Designing a nanobody against a bacterial ChrR-like cupin protein

The nanobody covers a surface of its target, a bacterial ChrR-like cupin domain-containing protein, that is built from beta strands and neighboring loops. Hydrophobic and aromatic side chains lie there among histidines and acidic groups. Nothing here is measured in a lab: every structure and outcome is a computed prediction.

Target sequence: MDWIPSPLEGVARKPLARENQESGHATSIVVYQPGSHFSAHSHPMGEEILVLQGTFSDENGDYPAGTYIRNPPGSSHSPFSTDGCTIFVKLNQFDIQDTQQVRVDTKSNLWHQGIGGLEVMSLHDFEGQHTALVKWPAGEVFQPHSHFGGEEILVLSGQFEDEHGTYPANTWIRSPHLSEHYPFVKQETVILVKLGHLLV

Starting nanobody: EVQLVESGGGVVQPGGSLRLSCAASGFTFSNRAMSWVRQAPGKGPEWVSSIDKDGSTTLYADSVKGRFTISRDNSKNTLYLQMNSLRPEDTALYYCAKEGYYLLLESDYSSQGTLVTVSS

In silico complex, binder last:
């Protein structure tokens, strides 16, 4: 997908998915140039951010690379970036009943044992919808599997592979409800994953 | 408080059968997919099987397809695993879990599991 200019100076977006303009669902990578500023606005159905590079800021603080941010439905803020940043953003795709505000420094948070050799860092969970980081040790091959409610993956570091292709860092993958794949990695790979949130 | 209590494990000879049960409480069982996971001695956890909230769709690891059957009874908040044609490599501690694929083990920290030993 190509970069799309924003109406705001110093902001560009790379759309990753658009499901329906009426719903306002968006998944994108956003680049803020140094000194950029975005006016206060609300997110009626919520916002989820992972800072990929630089520092993302708002009136509540500064969030360096590796910070996971969840702003619940109906929240608002005025984002800016003094030195520039790149963020991954999901907009307006969250349950109105999920009112939690989340801030996690993923560089200092704990990893727990997952399936096989995988390690998991849970970021947010709500009624079977889960957002987490998953670390794949070099050479890990995972069993073929399918997902109830689908799966979305952003590759943060390393290289994710399956029978359909090879996915370096900053690759975004959407797997619909009950789709199956055979994933593996040759080097240590970290992904951001969201499970259980896609409609049937 | 979420509770998952596994039972039905034991010692069987190769080729034998066991039926595992998982009694669930503390959440709305009928609204959640459920899974079985096992951990053999000295190995990491392995996904075995999953079932959709209404039981309409079942999934199995290749290593157990045709031998194991997952089922649920939403009126009793209970998950089952029928294990037939058991092999020594099925020896493991078996756990149930209430959620999706990657997060099974975070919710299982308080679970005891049920031990299945297949030996001649």
């Amino acid at each position: 997908m190509d970069w799309i200019p924003s109406p705001l100076e110093g902001v560009a977006r790379k759309p990753l998915a658009r499901e329906n303009q009426e719903s306002g669902h968006a998944t994108s990578i956003v680049v803020y140039q140094p000194g950029s500023h975005f006016s206060a606005h609300s997110h009626p159905m919520g916002e989820e951010i992972l800072v990929l590079q630089g520092t993302f800021s708002d009136e509540n603080g500064d969030y360096p690379a590796g910070t996971y941010i969840r702003n619940p439905p109906g929240s608002s803020h005025s984002p800016f970036s003094t030195d520039g940043c790149t963020i991954f953003v999901k907009l307006n795709q969250f349950d109105i009943q999920d009112t939690q505000q989340v801030r996690v420094d993923t560089k200092s948070n704990l990893w727990h044992q997952g399936i096989g050799g995988l390690e998991v860092m849970s970021l947010h969970d709500f009624e079977g919808q889960h957002t987490a980081l998953v670390k794949w040790p070099a050479g890990e091959v995972f069993q073929p599997h399918s997902h109830f409610g689908g799966e979305e993956i952003l590759v943060l570091s390393g290289q994710f592979e399956d029978e359909h292709g090879t996915y370096p860092a900053n690759t975004w993958i959407r797997s619909p409800h009950l789709s199956e794949h055979y994933p593996f990695v040759k080097q240590e790979t970290v992904i951001l994953v969201k499970l259980g949130h896609l409609l049937v | 408080e979420v509770q998952l209590v596994e039972s039905g494990g034991g010692v069987v000879q190769p080729g034998g059968s066991l039926r595992l049960s998982c009694a669930a409480s503390g959440f709305t069982f009928s609204n959640r997919a459920m899974s079985w996971v096992r951990q053999a001695p000295g190995k990491g956890p392995e996904w075995v099987s999953s079932i959709d909230k209404d039981g309409s769709t079942t999934l199995y690891a290749d290593s157990v397809k045709g031998r194991f059957t997952i089922s649920r009874d939403n009126s009793k908040n209970t998950l089952y695993l029928q294990m037939n044609s058991l092999r020594p490599e099925d020896t493991a501690l078996y756990y149930c879990a209430k959620e999706g694929y990657y997060l099974l083990l975070e919710s299982d920290y308080s679970s005891q599991g049920t031990l299945v030993t297949v030996s001649s």

Numbering runs sequentially along each chain, without an antibody scheme. Each trial makes a substitution in the best binder so far, the incumbent, and only a substitution that improves on it is carried forward.

Q: Binder Glu106, in the CDR3 loop, rests against target Ser122. What does E106D do?

A: It is predicted to be tolerated, and the incumbent stays. Aspartate keeps the charge but is shorter and makes no lasting target contact, which suggests that reaching Ser122 adds little.

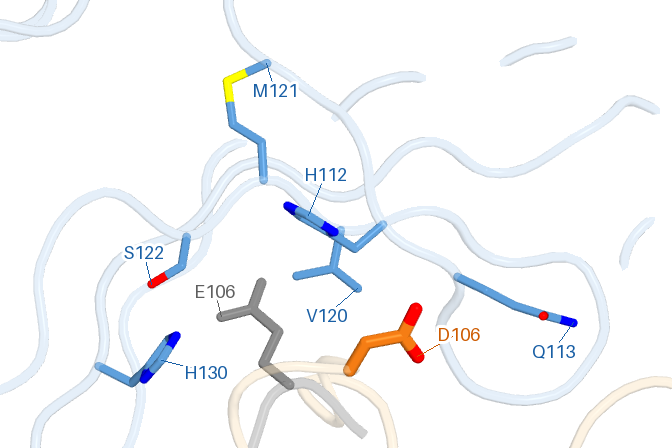
E106D near target Ser122 and His112, with the old side chain gray, the new one orange and target residues blue. The close-ups each come from a single predicted structure, whose polar contacts are dashed; a bond that most other predictions lack is treated as absent in the text.

Q: Binder Leu59, just past CDR2, lies against target Ser146 and Phe148. How does L59Y fare?

A: It underperforms badly in silico, and the binder can no longer be placed reliably. No contacts are available to explain this, though the larger, rigid ring may not fit where leucine does.

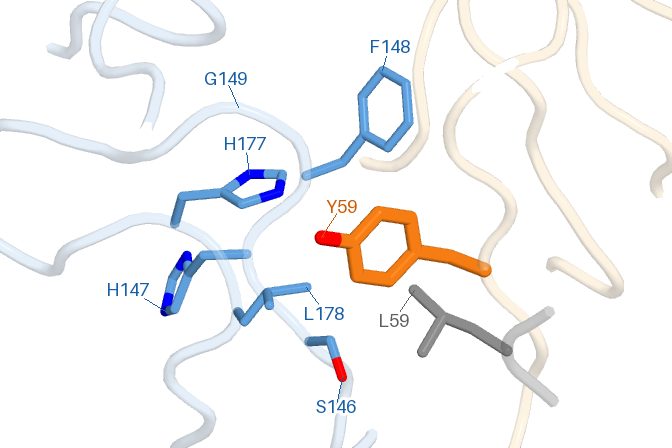
L59Y beside target Ser146, His147 and Phe148.

Q: Binder Ile51, at the start of CDR2, only grazes target Phe148. What follows from I51F?

A: The substitution is predicted to impair binding and leaves the pose uncertain. This position usually faces into a nanobody's core, so extra bulk might disturb the loop's support.

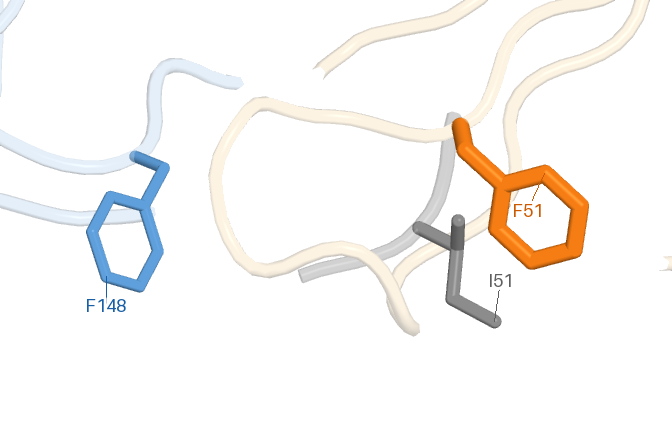
I51F with target Phe148.

Q: Neighboring binder Ser50 sits against target Phe148. What is the effect of S50Y?

A: It is predicted to be very damaging, with no dependable bound arrangement. A small side chain here plausibly leaves room for the target's ring, room that tyrosine would fill.

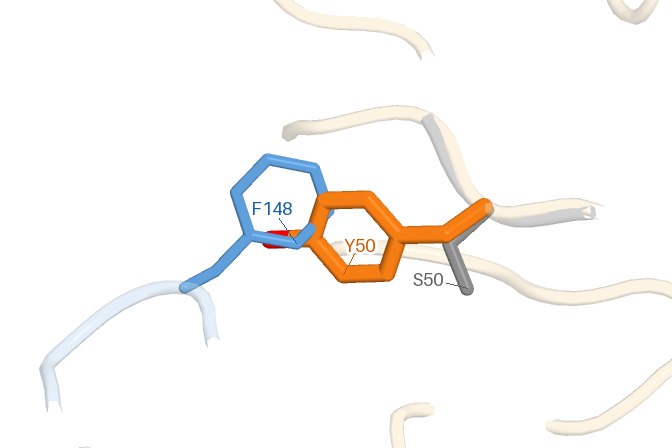
S50Y beside target Phe148, with the variant laid onto the earlier design's pose.

Q: Binder Tyr101, in CDR3, contacts target Phe142, His145 and His147. What happens with Y101T?

A: The variant is about level in silico, so tyrosine stays. Thr101 has no persistent partner, but binder Glu99 gains a hydrogen bond to target His130, while binder Leu103 and Leu105 reach target Val193 and Val120, respectively. These gains may offset the missing ring.

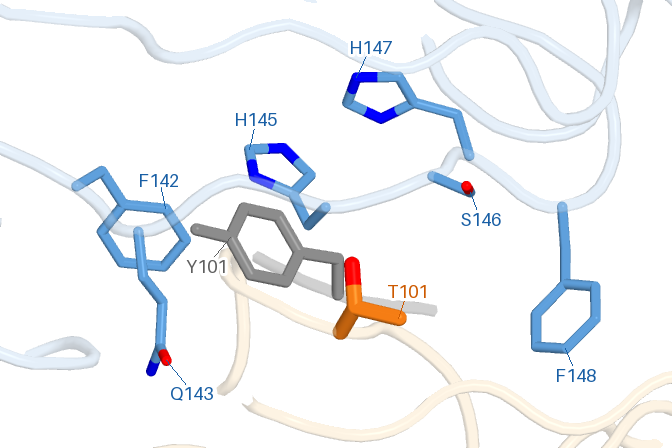
Y101T near target Phe142, His145 and His147.

Q: Binder Leu105, further along CDR3, touches target Gln113 and Gly114. How does L105F compare?

A: It outperforms the incumbent in silico and replaces it. Phe105 holds no steady target contact, and binder Tyr101 loses its contact with target His147, so the contacts do not explain the gain.

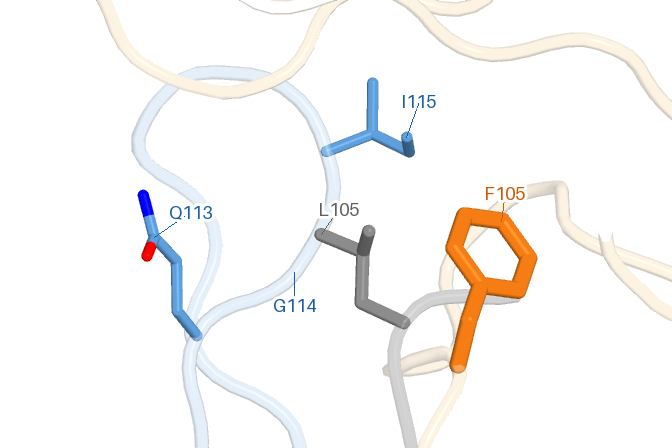
L105F alongside target Gln113, Gly114 and Ile115.

Q: Binder Glu99, at the base of CDR3, lightly brushes target Gly128 and His130. What does E99L do?

A: It is predicted to impair binding severely, and no trustworthy pose emerges. The site may need a polar or charged group, although such faint contacts say little about the cause.

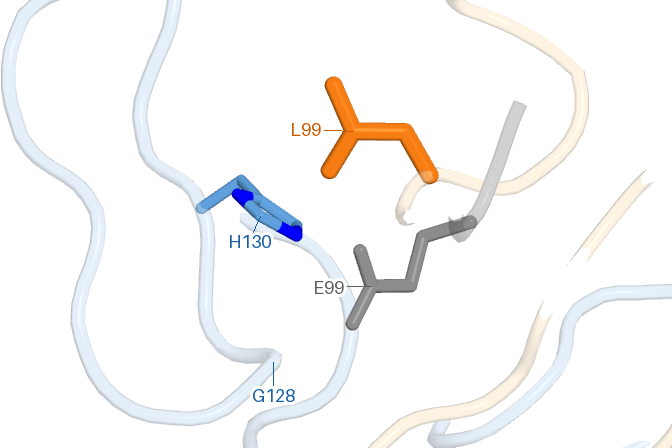
E99L near target Gly128 and His130.

Q: Binder Tyr102, in CDR3, touches target Leu118, Val134, Phe142 and Leu195 and hydrogen-bonds to target Glu151. What comes of Y102P?

A: It is predicted to be highly advantageous, and the incumbent becomes Y102P/L105F. The pose shifts, setting Pro102 against target Phe142 and His145. Binder Arg32 gains a salt bridge to target Asp125 and a contact with Gly128, while binder Ser50 settles against target Phe148. Proline restricts the backbone and may favor a loop shape that seats the whole binder better.

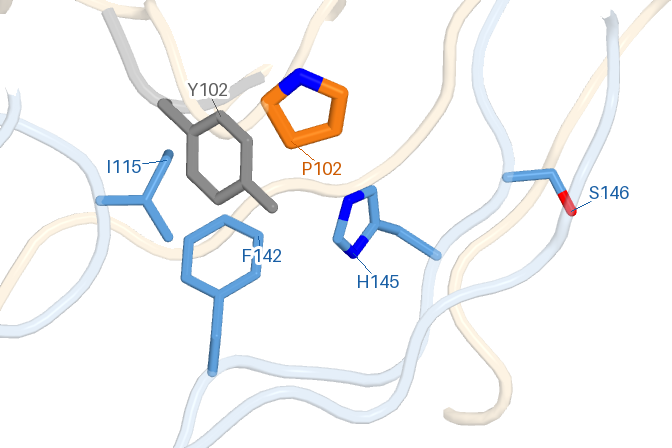
Y102P near target Phe142 and His145, with the earlier binder laid onto the variant's pose.

Q: Binder Phe105 now lies against target Gly114 and Ile115. How does F105V fare?

A: It is predicted to improve binding, making Y102P/L105V the incumbent. Val105 keeps the Ile115 contact. Binder Tyr101 gives up target Phe148 for contact with His145 and a hydrogen bond to Glu151, and binder Leu103 trades target Val134 for His145. The benefit may come from this rearrangement of the loop more than from valine's own contact.

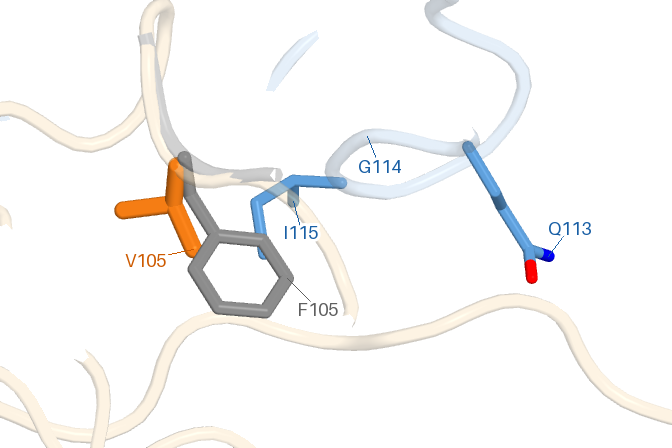
F105V beside target Gly114 and Ile115.

Q: In this incumbent, binder Glu99 hydrogen-bonds to target His130 and sits near the like charge of target Asp125. What is the effect of E99S?

A: The variant underperforms in silico. Ser99 has no stable target contact, and binder Tyr101 loses target His145, although binder Asp108 gains target His112. Glutamate's hydrogen bond seems worth more than any repulsion costs: serine is probably too short to make it, and leucine lacks the chemistry.

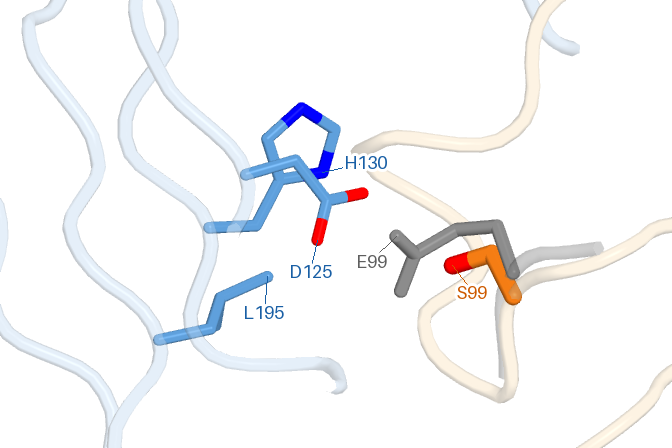
E99S with target Asp125 and His130.

Q: Binder Pro102 rests on target Phe142 and His145. What does P102Y do with Val105 present in the binder?

A: Restoring tyrosine is predicted to be very damaging. The pose moves, and Tyr102 meets target Leu118, His145, His147 and Glu151. Nearby CDR3 residues gain contacts, but binder Trp47 loses target Ile115 and His145, and binder Leu59 loses target His147. Accommodating the large ring apparently costs the framework part of its hold.

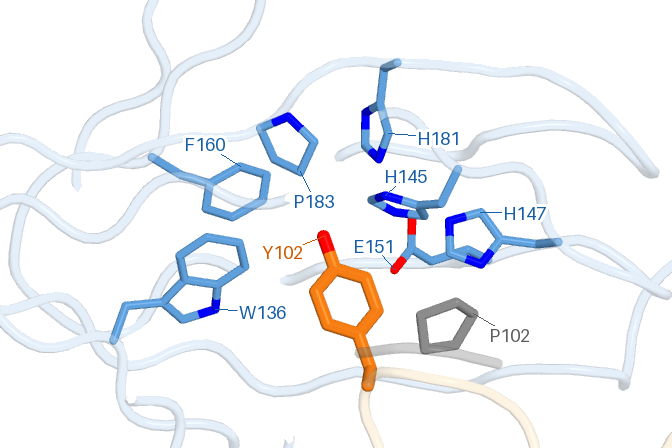
P102Y among target His145, His147 and Glu151.

Q: Binder Asp52, in CDR2, lies against target Phe148. What follows from D52V?

A: It underperforms by a wide margin in silico. Val52 still touches Phe148, but binder Ala33 no longer does. Binder Arg32 also loses target Glu127, and binder Trp47 loses a backbone hydrogen bond with target Gln143. Aspartate may support a local shape that branched, nonpolar valine cannot.

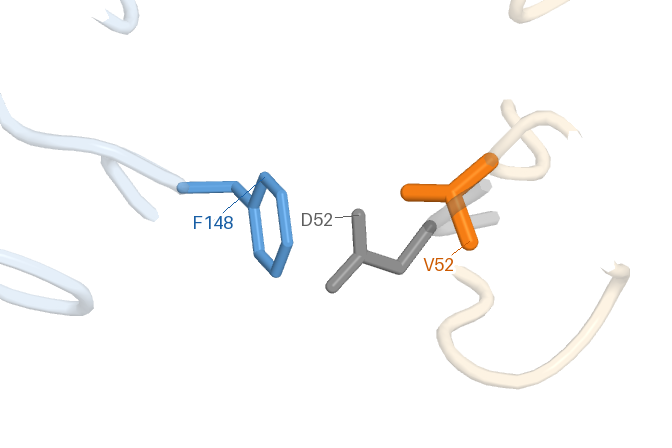
D52V next to target Phe148.

Q: Binder Leu103, in CDR3, nestles among target Trp136, Phe142 and His145. How does L103H compare?

A: It is predicted to impair binding greatly. His103 retains only Phe142, and binder Tyr101 loses target His145. This aromatic cluster probably suits a flexible hydrophobic side chain better than a polar ring.

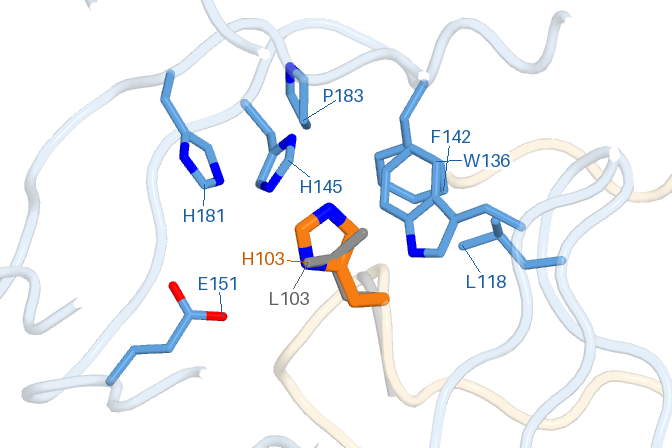
L103H among target Trp136, Phe142 and His145.

Q: Binder Tyr101 now contacts target His145, His147 and Leu195 and hydrogen-bonds to target Glu151. What happens with Y101F?

A: Removing the hydroxyl is predicted to be damaging. Phe101 keeps His147 and Leu195 but exchanges His145 and Glu151 for target His130 and Phe148. Binder Arg32 and Trp47 also lose target Glu127 and His145, respectively. A wholly nonpolar ring may sit poorly beside the acid and unsettle its neighbors as it moves.

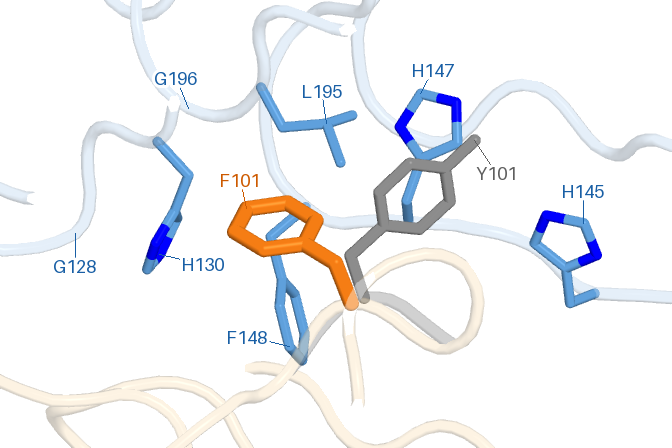
Y101F near target His130, His147, Phe148 and Leu195.

Q: Starting from the same binder Tyr101, with its ring contacts and its bond to target Glu151, what does Y101S do?

A: It is predicted to be tolerated, leaving the incumbent in place. Ser101 touches only target Leu195. Binder Asn31 gains a hydrogen bond to target Glu127, while binder Leu59 loses target His147. Neither the ring nor the Glu151 bond appears essential. Together with the earlier threonine, this suggests that polarity matters more here than size.

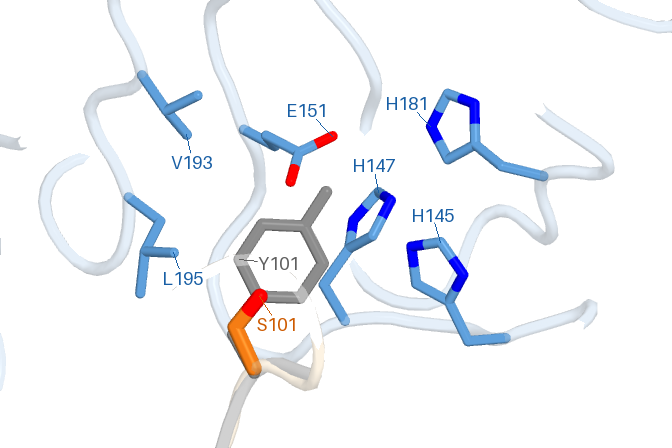
Y101S near target His147, Glu151 and Leu195.

Q: Binder Ser107, late in CDR3, touches target Gln113, and their backbones share a hydrogen bond. How does S107K fare?

A: It roughly matches the incumbent in silico and is not kept. Lys107 loses the packing contact but preserves the hydrogen bond, probably because that bond requires no particular side chain.

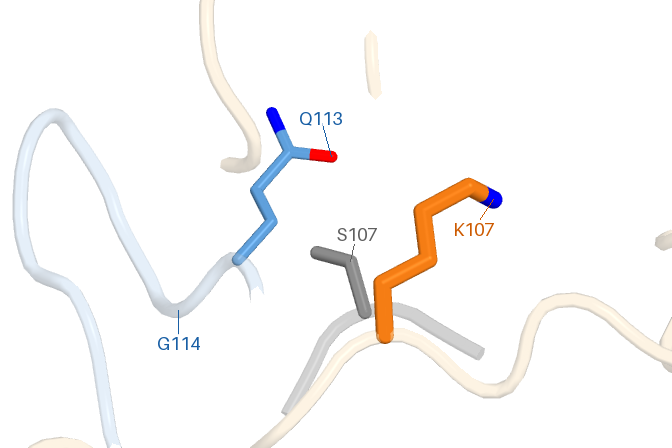
S107K beside target Gln113 and Gly114.

Q: Binder Pro102 still lies against target Phe142 and His145. What is the effect of P102I?

A: The variant underperforms heavily in silico. The pose changes, and Ile102 keeps only Phe142. Binder Val105 gains target His112 and Val120, but binder Trp47, Leu59 and Tyr101 lose interactions with target His145, His147 and Glu151, respectively. As with tyrosine, the likely lesson is that hydrophobic bulk cannot replace proline's compact shape and backbone constraint.

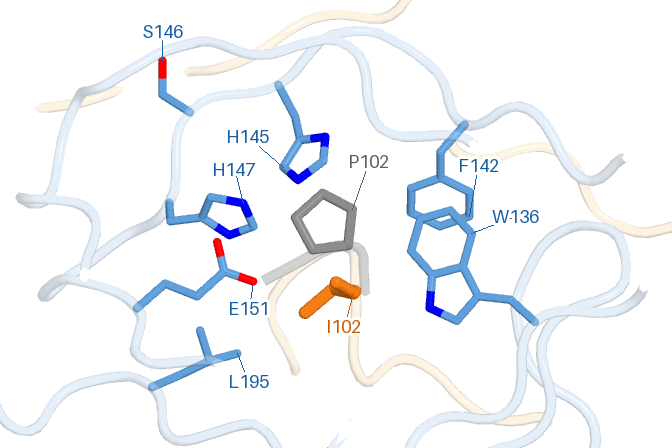
P102I near target Phe142, His145 and Glu151.

The best design overall is Y102P/L105V, which far outperforms the starting nanobody in silico.

Final sequence: EVQLVESGGGVVQPGGSLRLSCAASGFTFSNRAMSWVRQAPGKGPEWVSSIDKDGSTTLYADSVKGRFTISRDNSKNTLYLQMNSLRPEDTALYYCAKEGYPLLVESDYSSQGTLVTVSS

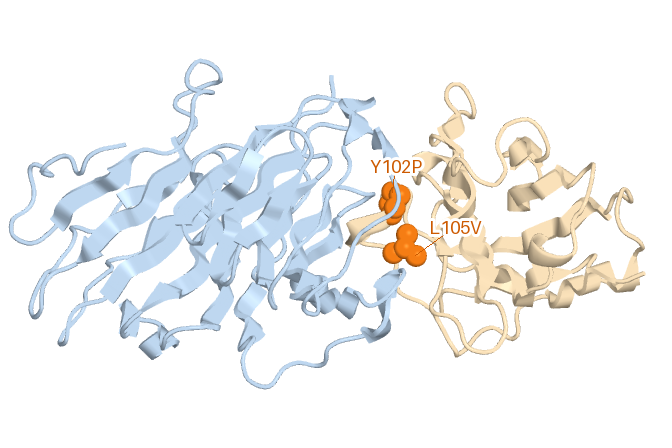
The whole final complex, with the target pale blue, the binder pale orange and the Y102P/L105V side chains as orange spheres.

The predictions favor a binder whose CDR3 sets Pro102 and hydrophobic Leu103 against target Phe142 and His145, with the leucine also reaching target Trp136. They prefer valine at binder position 105, beside target Ile115, and glutamate at 99, within hydrogen-bonding reach of target His130. Binder position 101 accepts the hydroxyl-bearing side chains tried, while 106 and 107 each tolerate the one alternative tested.

Target Phe148 appears to be a second anchor, surrounded by binder Ala33, Ser50, Asp52, Thr57 and Leu59, where the predictions favor keeping 50 small, 52 an aspartate and 59 aliphatic. The modelled interface also includes binder Val37, Pro45 and Trp47 around target Ile115, and a salt bridge from binder Arg32 to target Asp125, though no trial tests these directly.

On the binder, the predictions argue against aromatic bulk at 50, 51 and 59, valine at 52, leucine or serine at 99, phenylalanine at 101, histidine at 103, and giving up the proline at 102.